The starting design is an antibody Fv that sits on helices of the CCDC81-like prokaryotic HU domain-containing protein from Apibacter, chiefly through the third heavy-chain loop, CDR-H3.

Target: MDIVKYCILLLEEANQVTLPSFGKFELKFNSVKKDKDTYQILPPSYSLYFTQQHNLNDTCLADVIAELKPTDIEKAKELVYQTISGWKTILKTHQYLNIENLGIFTAEKEKIIFNLSENSFTTYKNFGLPPL

Starting Fv: VH: QVQLVQSGAEVKKPGASVKVSCKASGYNFSNRLFNWMRQAPGQGLEWMGWIDTSNGETTYADKFQGRVTFTLDTSISTAYMELSRLRSDDTAVYYCARPPSKYIDTLFLKWGQGTLVTVSS VL: DVVMTQSPLSLPVTLGQPASISCRSSQSVLIGGKLTRFHWYLQKPGQSPQLLIYLNSYRAWGVPDRFSGSGSGTDFTLKISRVEAEDVGVYYCMQSQQKPRTFGQGTKLEIK

Here is the predicted structure of the unmutated complex.
């Protein structure tokens, strides 16, 4: 999906991306730690958080798409809007949405929950030094 | 069309100052880190620093600290670089460049056409 | 400062043949698990530099798929699978993990 590439880029560059009228992803870095219980060195990792928020109007994702695709800003805004609108429809209808390279949204009533999948872009960042 | 248009070539004597402008058209100015680079004849690229168009904060490379000043005129979407106490080894093409958004500050997507500054004789 | 060392500095290539440019950083650009803040620029004769590859492996718009970037840690490579006449120019690597942002010395690619 076109916008997912740019979402991942913003997460990689800015540690965050806003999906207008839907929510915000935030990427947090966890430093290397020694696990005292197992005597293993835990590798550095990234945690990806999603916060559902309906009143977000940040246009940064559209701005990035307009610059890098490229396209005019109004076409970029429309692409973002249509994609998010489609996601909301799928979540309303099926309560499940898998987004390749990012993760899985599930819905319970009005609450949307995001979980990482094995093919998430964060997987290669977290594979370097597994706990042993 | 997305453009960064720089001021014309300048010839200066040693000890003088030069002020190069970089005008952004349309949507290209706000909430960006405008970077300045230079390229001496036959040489590579050298980063001079940036100015944040949202708040005017500047970062200067140590080599230029004390001689370079970045400023803005937001009413005309223009960034400026002023280099003082010019020496002959300041002869270079000076470039402005900017990233695609305020959140992506590490890659230079759009470049000005360059401004030749000649310091000498 | 992070020193970026390119090799070779001059690269004559026969049209249609592959080309490879190396860039080595004096410090790792993968500190703390952050993605590689490492980029390639091409400066064609008489032009401003233009973004070619960003974040090590993403091609900028309009860059043909015969260009690819790879590497990690301190060692990075730009590859051109089949050199064409339009590829002539000077290639610069750049790191943006640390200030100051630093460029390699450049690699001048020419057709033999």
């Amino acid at each position: 999906m076109d916008i997912v590439k740019y979402c991942i880029l913003l997460l990689e560059e800015a540690n965050q991306v806003t999906l207008p009228s839907f929510g915000k992803f935030e990427l947090k870095f966890n430093s290397v730690k020694k696990d005292k219980d197992t005597y293993q060195i835990l590798p550095p990792s990234y945690s990806l958080y999603f916060t559902q928020q309906h009143n977000l109007n940040d246009t940064c994702l559209a701005d990035v798409i307009a610059e890098l695709k490229p396209t005019d800003i109004e076409k970029a805004k429309e692409l973002v809007y249509q994609t998010i609108s489609g996601w909301k429809t799928i979540l309303k209808t099926h309560q499940y949405l898998n987004i390749e390279n990012l993760g899985i949204f599930t819905a319970e009533k009005e609450k949307i929950i995001f979980n990482l999948s094995e093919n998430s872009f964060t997987t290669y960042k977290n594979f370097g030094l597994p706990p042993l | 069309q997305v453009q960064l248009v720089q001021s014309g070539a300048e010839v200066k004597k040693p000890g003088a100052s030069v002020k190069v402008s970089c005008k952004a058209s349309g949507y290209n100015f706000s909430n960006r880190l405008f970077n300045w680079m230079r390229q001496a004849p036959g040489q590579g690229l050298e980063w001079m620093g940036w100015i944040d168009t949202s708040n005017g904060e500047t970062t200067y490379a140590d080599k230029f600290q004390g001689r370079v000043t970045f400023t803005l005129d937001t009413s005309i979407s223009t960034a400026y670089m002023e280099l003082s106490r010019l020496r002959s080894d300041d002869t270079a093409v000076y470039y402005c460049a900017r990233p695609p958004s305020k959140y992506i500050d590490t890659l230079f997507l759009k470049w000005g056409q360059g401004t030749l500054v000649t310091v000498s004789s | 400062d992070v020193v970026m060392t390119q090799s070779p500095l001059s690269l004559p290539v026969t049209l249609g043949q592959p080309a490879s440019i190396s860039c080595r950083s004096s410090q790792s650009v993968l500190i703390g698990g952050k993605l590689t803040r490492f980029h390639w620029y091409l400066q064609k004769p008489g032009q401003s530099p233009q973004l070619l590859i960003y974040l090590n492996s993403y091609r900028a718009w309009g860059v043909p798929d015969r260009f690819s970037g790879s590497g990690s840690g301190t060692d990075f490579t730009l590859k051109i699978s089949r050199v064409e006449a339009e590829d002539v120019g000077v290639y610069y690597c750049m790191q943006s993990q640390q200030k100051p942002r630093t460029f390699g010395q450049g690699t001048k690619l020419e057709i033999k």

HC and LC mark heavy- and light-chain residues, numbered sequentially along each chain; unmarked residues belong to the target. HC Arg32 and HC Arg98 form salt bridges with Glu67, CDR-H3 covers a largely hydrophobic patch, and the light chain reaches Glu12, Glu13, Lys69 and Pro70. All structures and binding changes are computed predictions, not laboratory measurements.

Variant 1, HC p.Tyr103Ser, replaces a CDR-H3 ring resting against Ala14 and Cys60. If it is made, the starting design is predicted to be outperformed, so the variant becomes the parent sequence for further substitutions. The serine only grazes Leu10, Glu13, Ala14 and Cys60, suggesting that the ring crowds this surface.

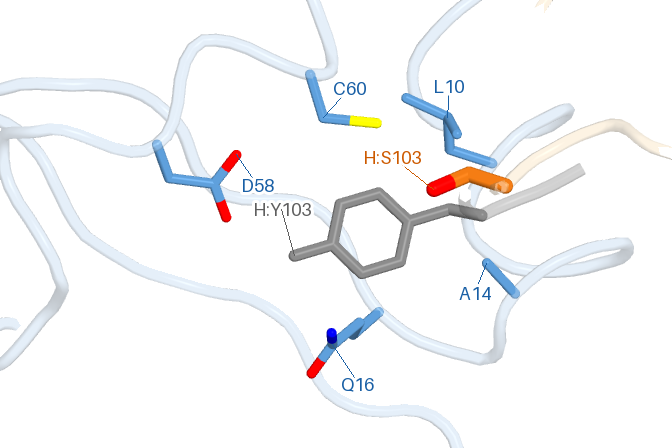
HC p.Tyr103Ser, with the old side chain gray, the new one orange, and target residues including Leu10, Ala14 and Cys60 blue. These views use one predicted model apiece and draw its polar contacts as dashes; the discussion ignores those that don't recur across predictions.

Variant 2 combines HC p.Pro100Tyr and HC p.Thr106Asn in CDR-H3. The proline lies against Glu67 and Leu68; the threonine hydrogen-bonds to Glu13. In brief, predicted binding is far worse. No reliable pose emerges, so contacts cannot apportion the loss.

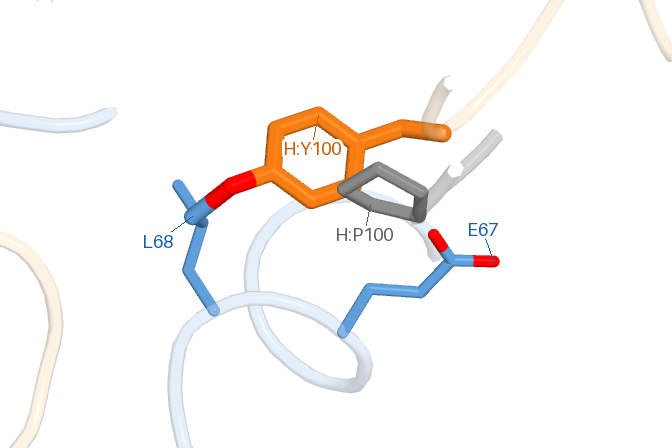
HC p.Pro100Tyr beside Glu67 and Leu68.

Variant 3 carries LC p.Gly32Ile and LC p.Gly33Leu in CDR-L1. The first glycine brushes Tyr46; the second's backbone hydrogen-bonds to Tyr46 and Lys125. Introducing both leaves predicted binding about the same, and neither is kept. Isoleucine meets Phe29 and leucine meets Tyr46, so added packing may merely offset lost hydrogen bonds.

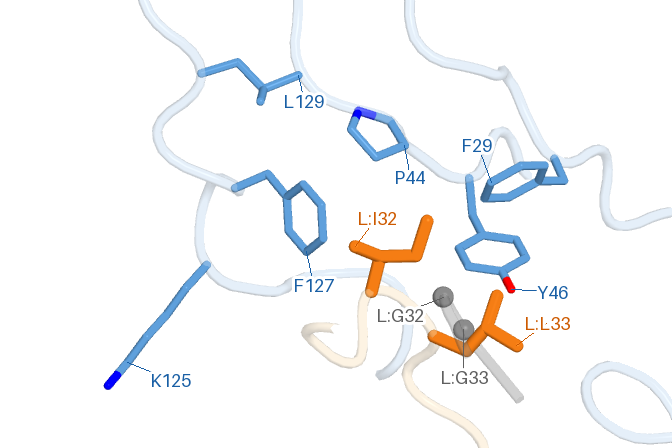
LC p.Gly32Ile and LC p.Gly33Leu with Phe29, Tyr46 and Lys125.

Variant 4, LC p.Arg37Tyr, replaces a CDR-L1 arginine that forms a salt bridge with Glu13 and hydrogen-bonds to its backbone. Of the two designs, the parent sequence is by far the better predicted binder. The variant cannot be placed confidently; the positive charge may matter here because acidic HC Asp105 also lies near Glu13.

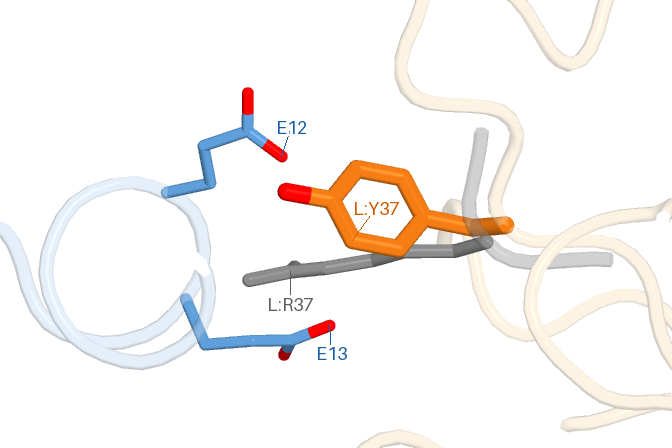
LC p.Arg37Tyr beside Glu12 and Glu13.

Variant 5, HC p.Ile104Phe, alters a CDR-H3 residue nestled among Leu9, Leu10, Glu13 and Val64. With this change, the parent sequence is expected to remain the better binder. Phenylalanine gives up Leu9 and Leu10 for Leu68, which HC Pro100 no longer contacts. The ring is probably too large for the site.

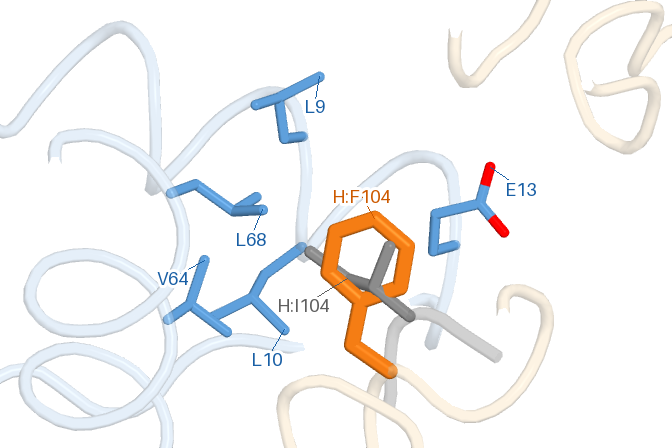
HC p.Ile104Phe among Leu9, Leu10, Glu13, Val64 and Leu68.

Variant 6, LC p.Ile31Leu, changes a CDR-L1 residue that scarcely reaches Tyr46. In a word, the prediction is neutral, and the parent sequence stays. Leucine makes no lasting contact, so branching here seems unimportant.

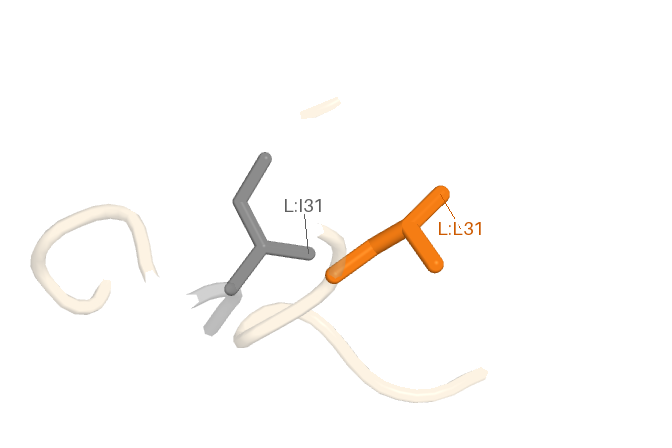
LC p.Ile31Leu, with no target residue near enough to draw.

Variant 7, HC p.Pro100Leu, replaces only the proline against Glu67 and Leu68. Introducing it sharply lowers predicted binding, and it is dropped. No dependable pose remains. Since leucine is also hydrophobic, proline's compactness or its restraint of the backbone probably matters.

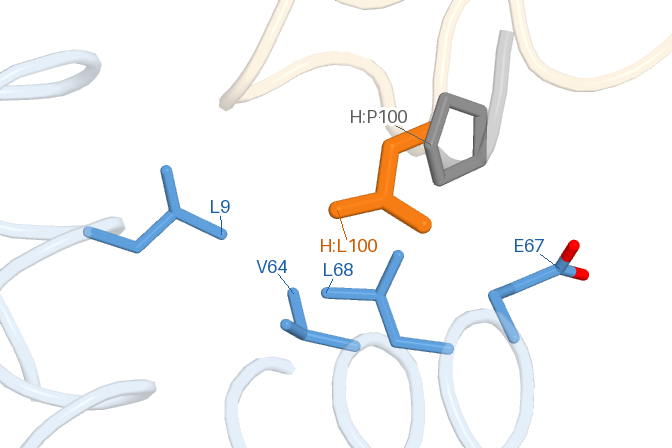
HC p.Pro100Leu with Leu9, Val64, Glu67 and Leu68.

Variant 8 pairs HC p.Pro100Val, at the same proline, with LC p.Tyr54Arg, at a framework tyrosine touching Leu9 and Leu68. Between variant and parent sequence, the prediction strongly favors the latter. The variant has no trustworthy pose; a loosened loop, a charge beside two leucines, or both could be responsible.

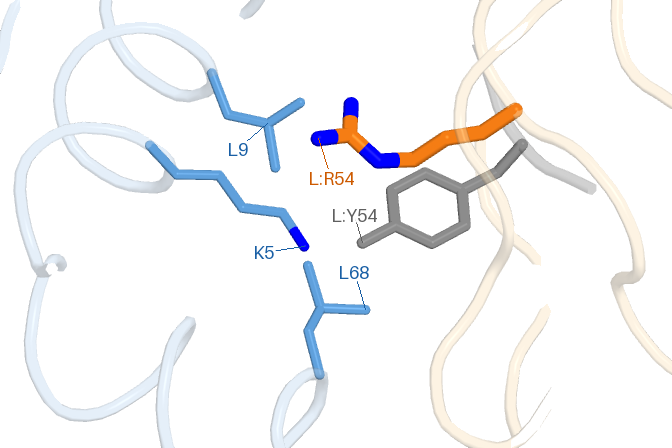
LC p.Tyr54Arg, laid onto the earlier pose, with Lys5, Leu9 and Leu68.

Variant 9 carries LC p.Lys34Asn and LC p.Leu35Val in CDR-L1. The lysine skims residues including Glu12 and Glu13; the leucine contacts Glu12 through packing and a backbone hydrogen bond. If both are made, predicted binding roughly matches that of the parent sequence, which is retained. Asparagine brushes Tyr124 and Phe127, and valine has no stable contact, suggesting that the old interactions contribute little.

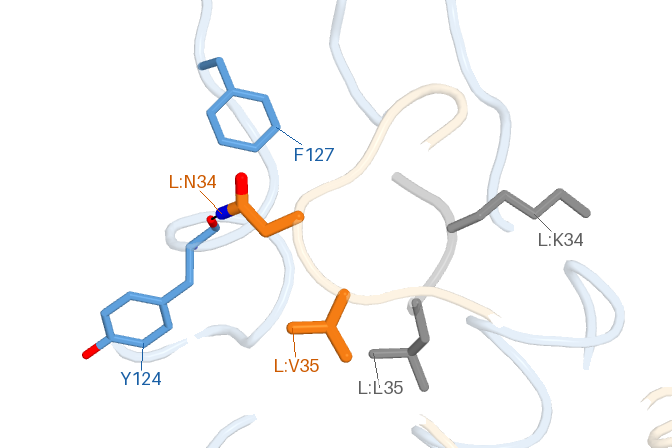
LC p.Lys34Asn and LC p.Leu35Val near Tyr124 and Phe127, with the old binder laid onto the new pose.

Variant 10 combines HC p.Ile104Val, among Leu9, Leu10, Glu13 and Val64, with LC p.Leu35Asn, against Glu12. In a word, predicted binding is better, and both are carried forward. Valine keeps those contacts except Leu10, the asparagine side chain hydrogen-bonds to Glu12, and HC Tyr27 gains Glu67. An amide plausibly suits the carboxylate better than leucine does, although neither substitution is tested alone.

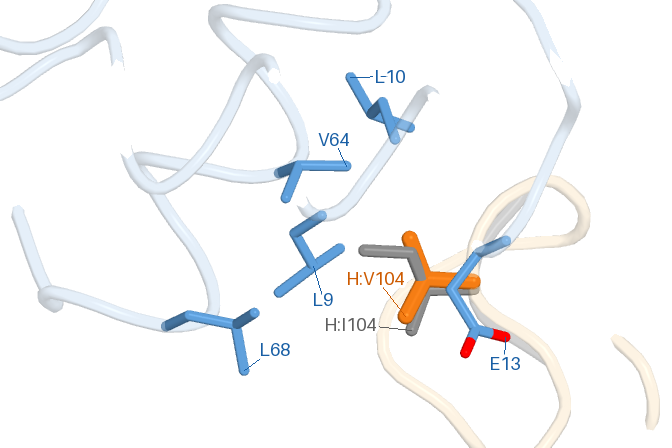
HC p.Ile104Val among Leu9, Leu10, Glu13, Val64 and Leu68.

Variant 11 repeats LC p.Gly32Ile and LC p.Gly33Leu, at glycines that now lack stable contacts. Introducing them raises predicted binding, and both join the parent sequence. The pose shifts: isoleucine meets Glu12 and Tyr46, while leucine settles among Leu11, Glu12, Leu27 and Phe121, its backbone hydrogen-bonding to Glu12 and Thr122. The substitutions from variant 10 may let the loop reach this hydrophobic patch.

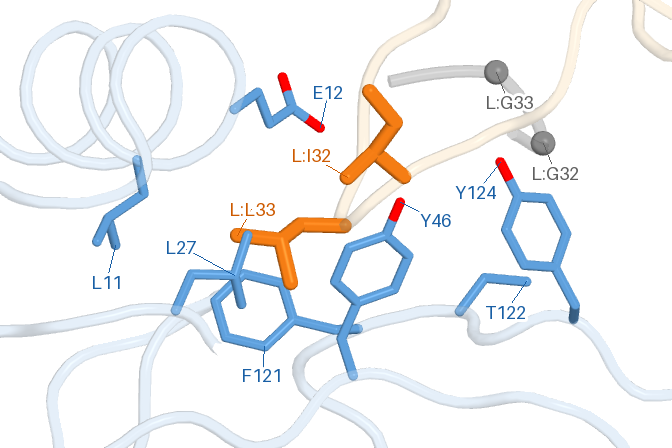
LC p.Gly32Ile and LC p.Gly33Leu with Leu11, Glu12, Leu27, Tyr46 and Phe121, the old binder laid onto the new pose.

Variant 12 pairs HC p.Ser103Asn with LC p.Tyr58Asn. The serine grazes Leu10, Glu13 and Ala14; the CDR-L2 tyrosine rests on Lys5. If both are made, the parent sequence remains the better predicted binder. In a shifted pose, HC Asn103 contacts Ala14 and Cys60, LC Asn58 leaves Lys5, and HC Val104 loses Val64. Renewed crowding or the missing ring could each contribute.

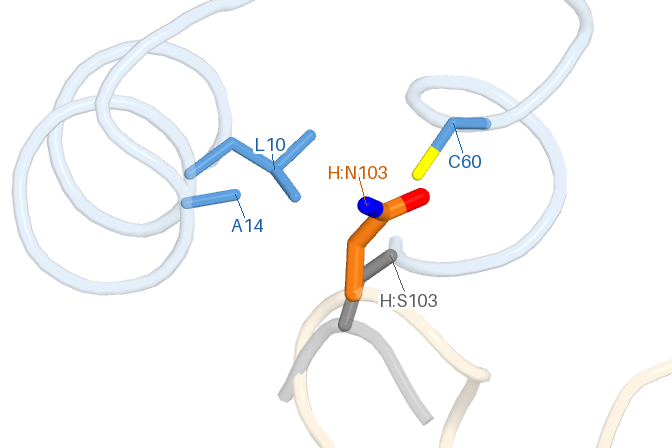
HC p.Ser103Asn beside Leu10, Ala14 and Cys60.

Variant 13 combines HC p.Pro100Leu, against Glu67 and Leu68, with LC p.Asn35Pro, at a residue hydrogen-bonded to Glu12. In short, predicted binding is far worse, and both are discarded. Leucine retains the proline's neighbors, but the pose moves, HC Arg32 loses its salt bridge, and HC Val104 leaves Leu9 and Val64. LC Pro35 touches Glu12 but cannot donate hydrogen bonds, so both loops may be compromised.

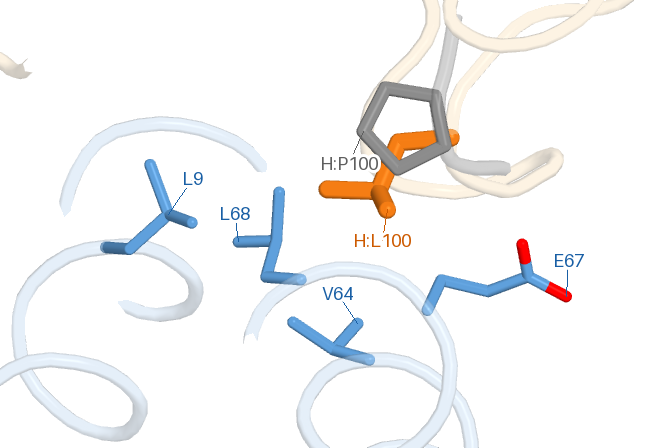
HC p.Pro100Leu near Leu9, Val64, Glu67 and Leu68.

Variant 14 carries HC p.Ser103Phe, at the serine skimming Ala14, and LC p.Ile32Leu, against Glu12 and Tyr46. Of the two designs, the parent sequence is predicted to bind better and is kept. Phenylalanine meets Cys60 and leucine meets Pro44 as the pose shifts, separating HC Val104 from Val64 and LC Leu33 from Leu11. This fits a size limit at HC 103, though the LC substitution may share responsibility.

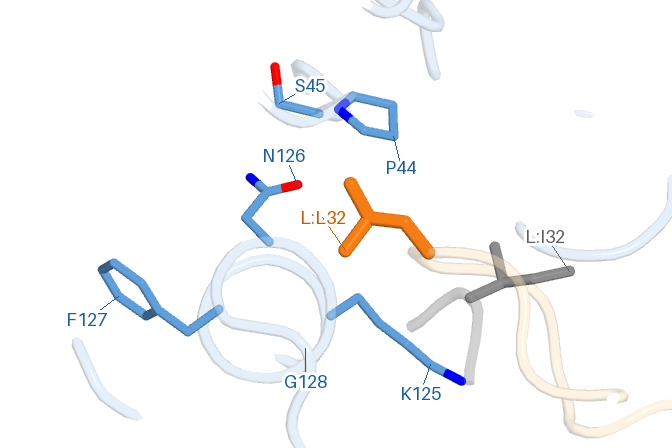
LC p.Ile32Leu near Pro44, Ser45 and Lys125, with the old binder laid onto the new pose.

Variant 15 combines HC p.Asp105Lys with LC p.Arg37Tyr. The CDR-H3 aspartate lies near like-charged Glu13; the arginine pairs with Glu13 and hydrogen-bonds to the Glu12 backbone. Introducing both raises predicted binding, and they are retained. The lysine backbone hydrogen-bonds to Glu13, while tyrosine lies against Leu9, Glu12, Glu13 and Leu132 and hydrogen-bonds to Glu12. The light chain also gains Asn101, Asn126 and Leu129, though LC Ile32 leaves Tyr46. Removing the repulsion may make the arginine dispensable, but other substitutions acquired since variant 4 could also explain the reversal.

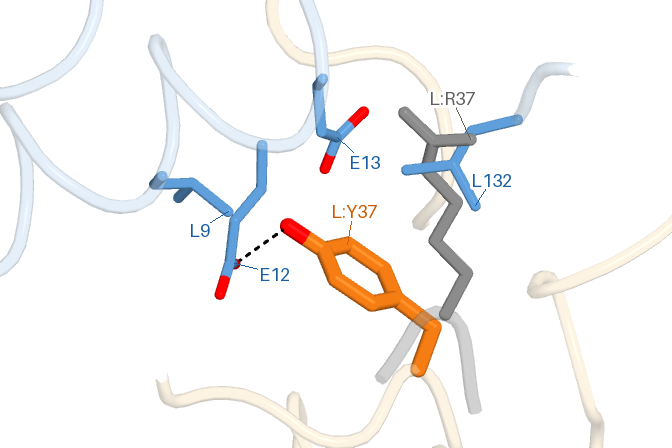
LC p.Arg37Tyr with Leu9, Glu12, Glu13 and Leu132.

Variant 16 pairs LC p.Tyr58Arg, against Lys5, with LC p.Ser96Met, at a CDR-L3 serine just reaching Leu132. Of the two designs, the parent sequence is much the better predicted binder. Arginine only brushes Lys5, methionine finds no steady partner, and backbone hydrogen bonds from HC Thr106 to Glu13 and LC Ile31 to Asn126 disappear. Repulsion from Lys5 is plausible, but its effect is not isolated.

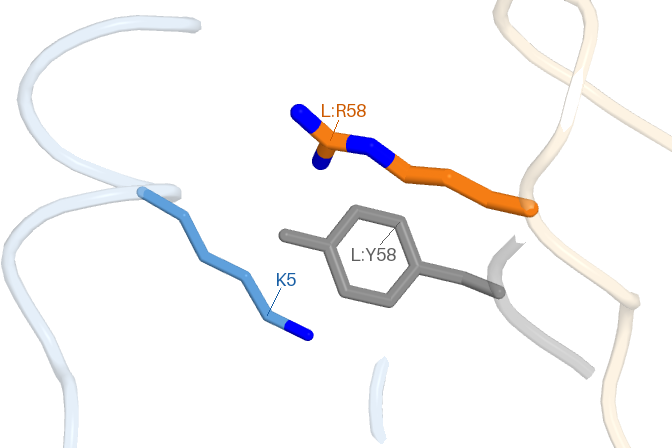
LC p.Tyr58Arg beside Lys5.

The best design overall is variant 15, with a confidently modelled interface and far better predicted binding than the start. It carries HC p.Tyr103Ser, p.Ile104Val and p.Asp105Lys, together with LC p.Gly32Ile, p.Gly33Leu, p.Leu35Asn and p.Arg37Tyr.

Final Fv: VH: QVQLVQSGAEVKKPGASVKVSCKASGYNFSNRLFNWMRQAPGQGLEWMGWIDTSNGETTYADKFQGRVTFTLDTSISTAYMELSRLRSDDTAVYYCARPPSKSVKTLFLKWGQGTLVTVSS VL: DVVMTQSPLSLPVTLGQPASISCRSSQSVLIILKNTYFHWYLQKPGQSPQLLIYLNSYRAWGVPDRFSGSGSGTDFTLKISRVEAEDVGVYYCMQSQQKPRTFGQGTKLEIK

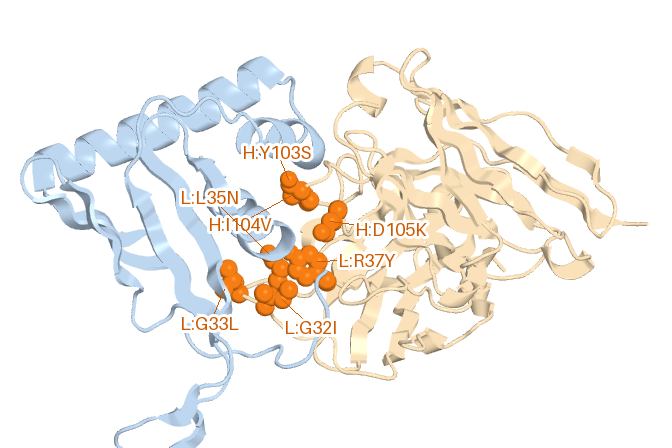
The final complex, with the target pale blue, the binder pale orange, and side chains that differ from the start as orange spheres.

The predictions favor a binder that meets Glu67 with HC Arg32 and HC Arg98, holds HC Pro100 against Glu67 and Leu68, and keeps a small residue at HC 103 and a compact aliphatic one at HC 104, facing Leu9, Leu10 and Val64. Around Glu12 and Glu13, they favor hydrogen-bond donors at LC 35, LC 37 and HC 106, with lysine rather than aspartate at HC 105. Aliphatic residues at LC 32 and LC 33 extend the interface, the latter onto Leu11, Leu27 and Phe121, while LC Tyr54 and LC Tyr58 cover Lys5. Several of these preferences rest on paired substitutions and depend on the surrounding sequence. The predictions disfavor replacing HC Pro100, placing aromatic rings at HC 103 or HC 104, and possibly bringing positive charge near Lys5 or removing LC Arg37 while HC Asp105 remains.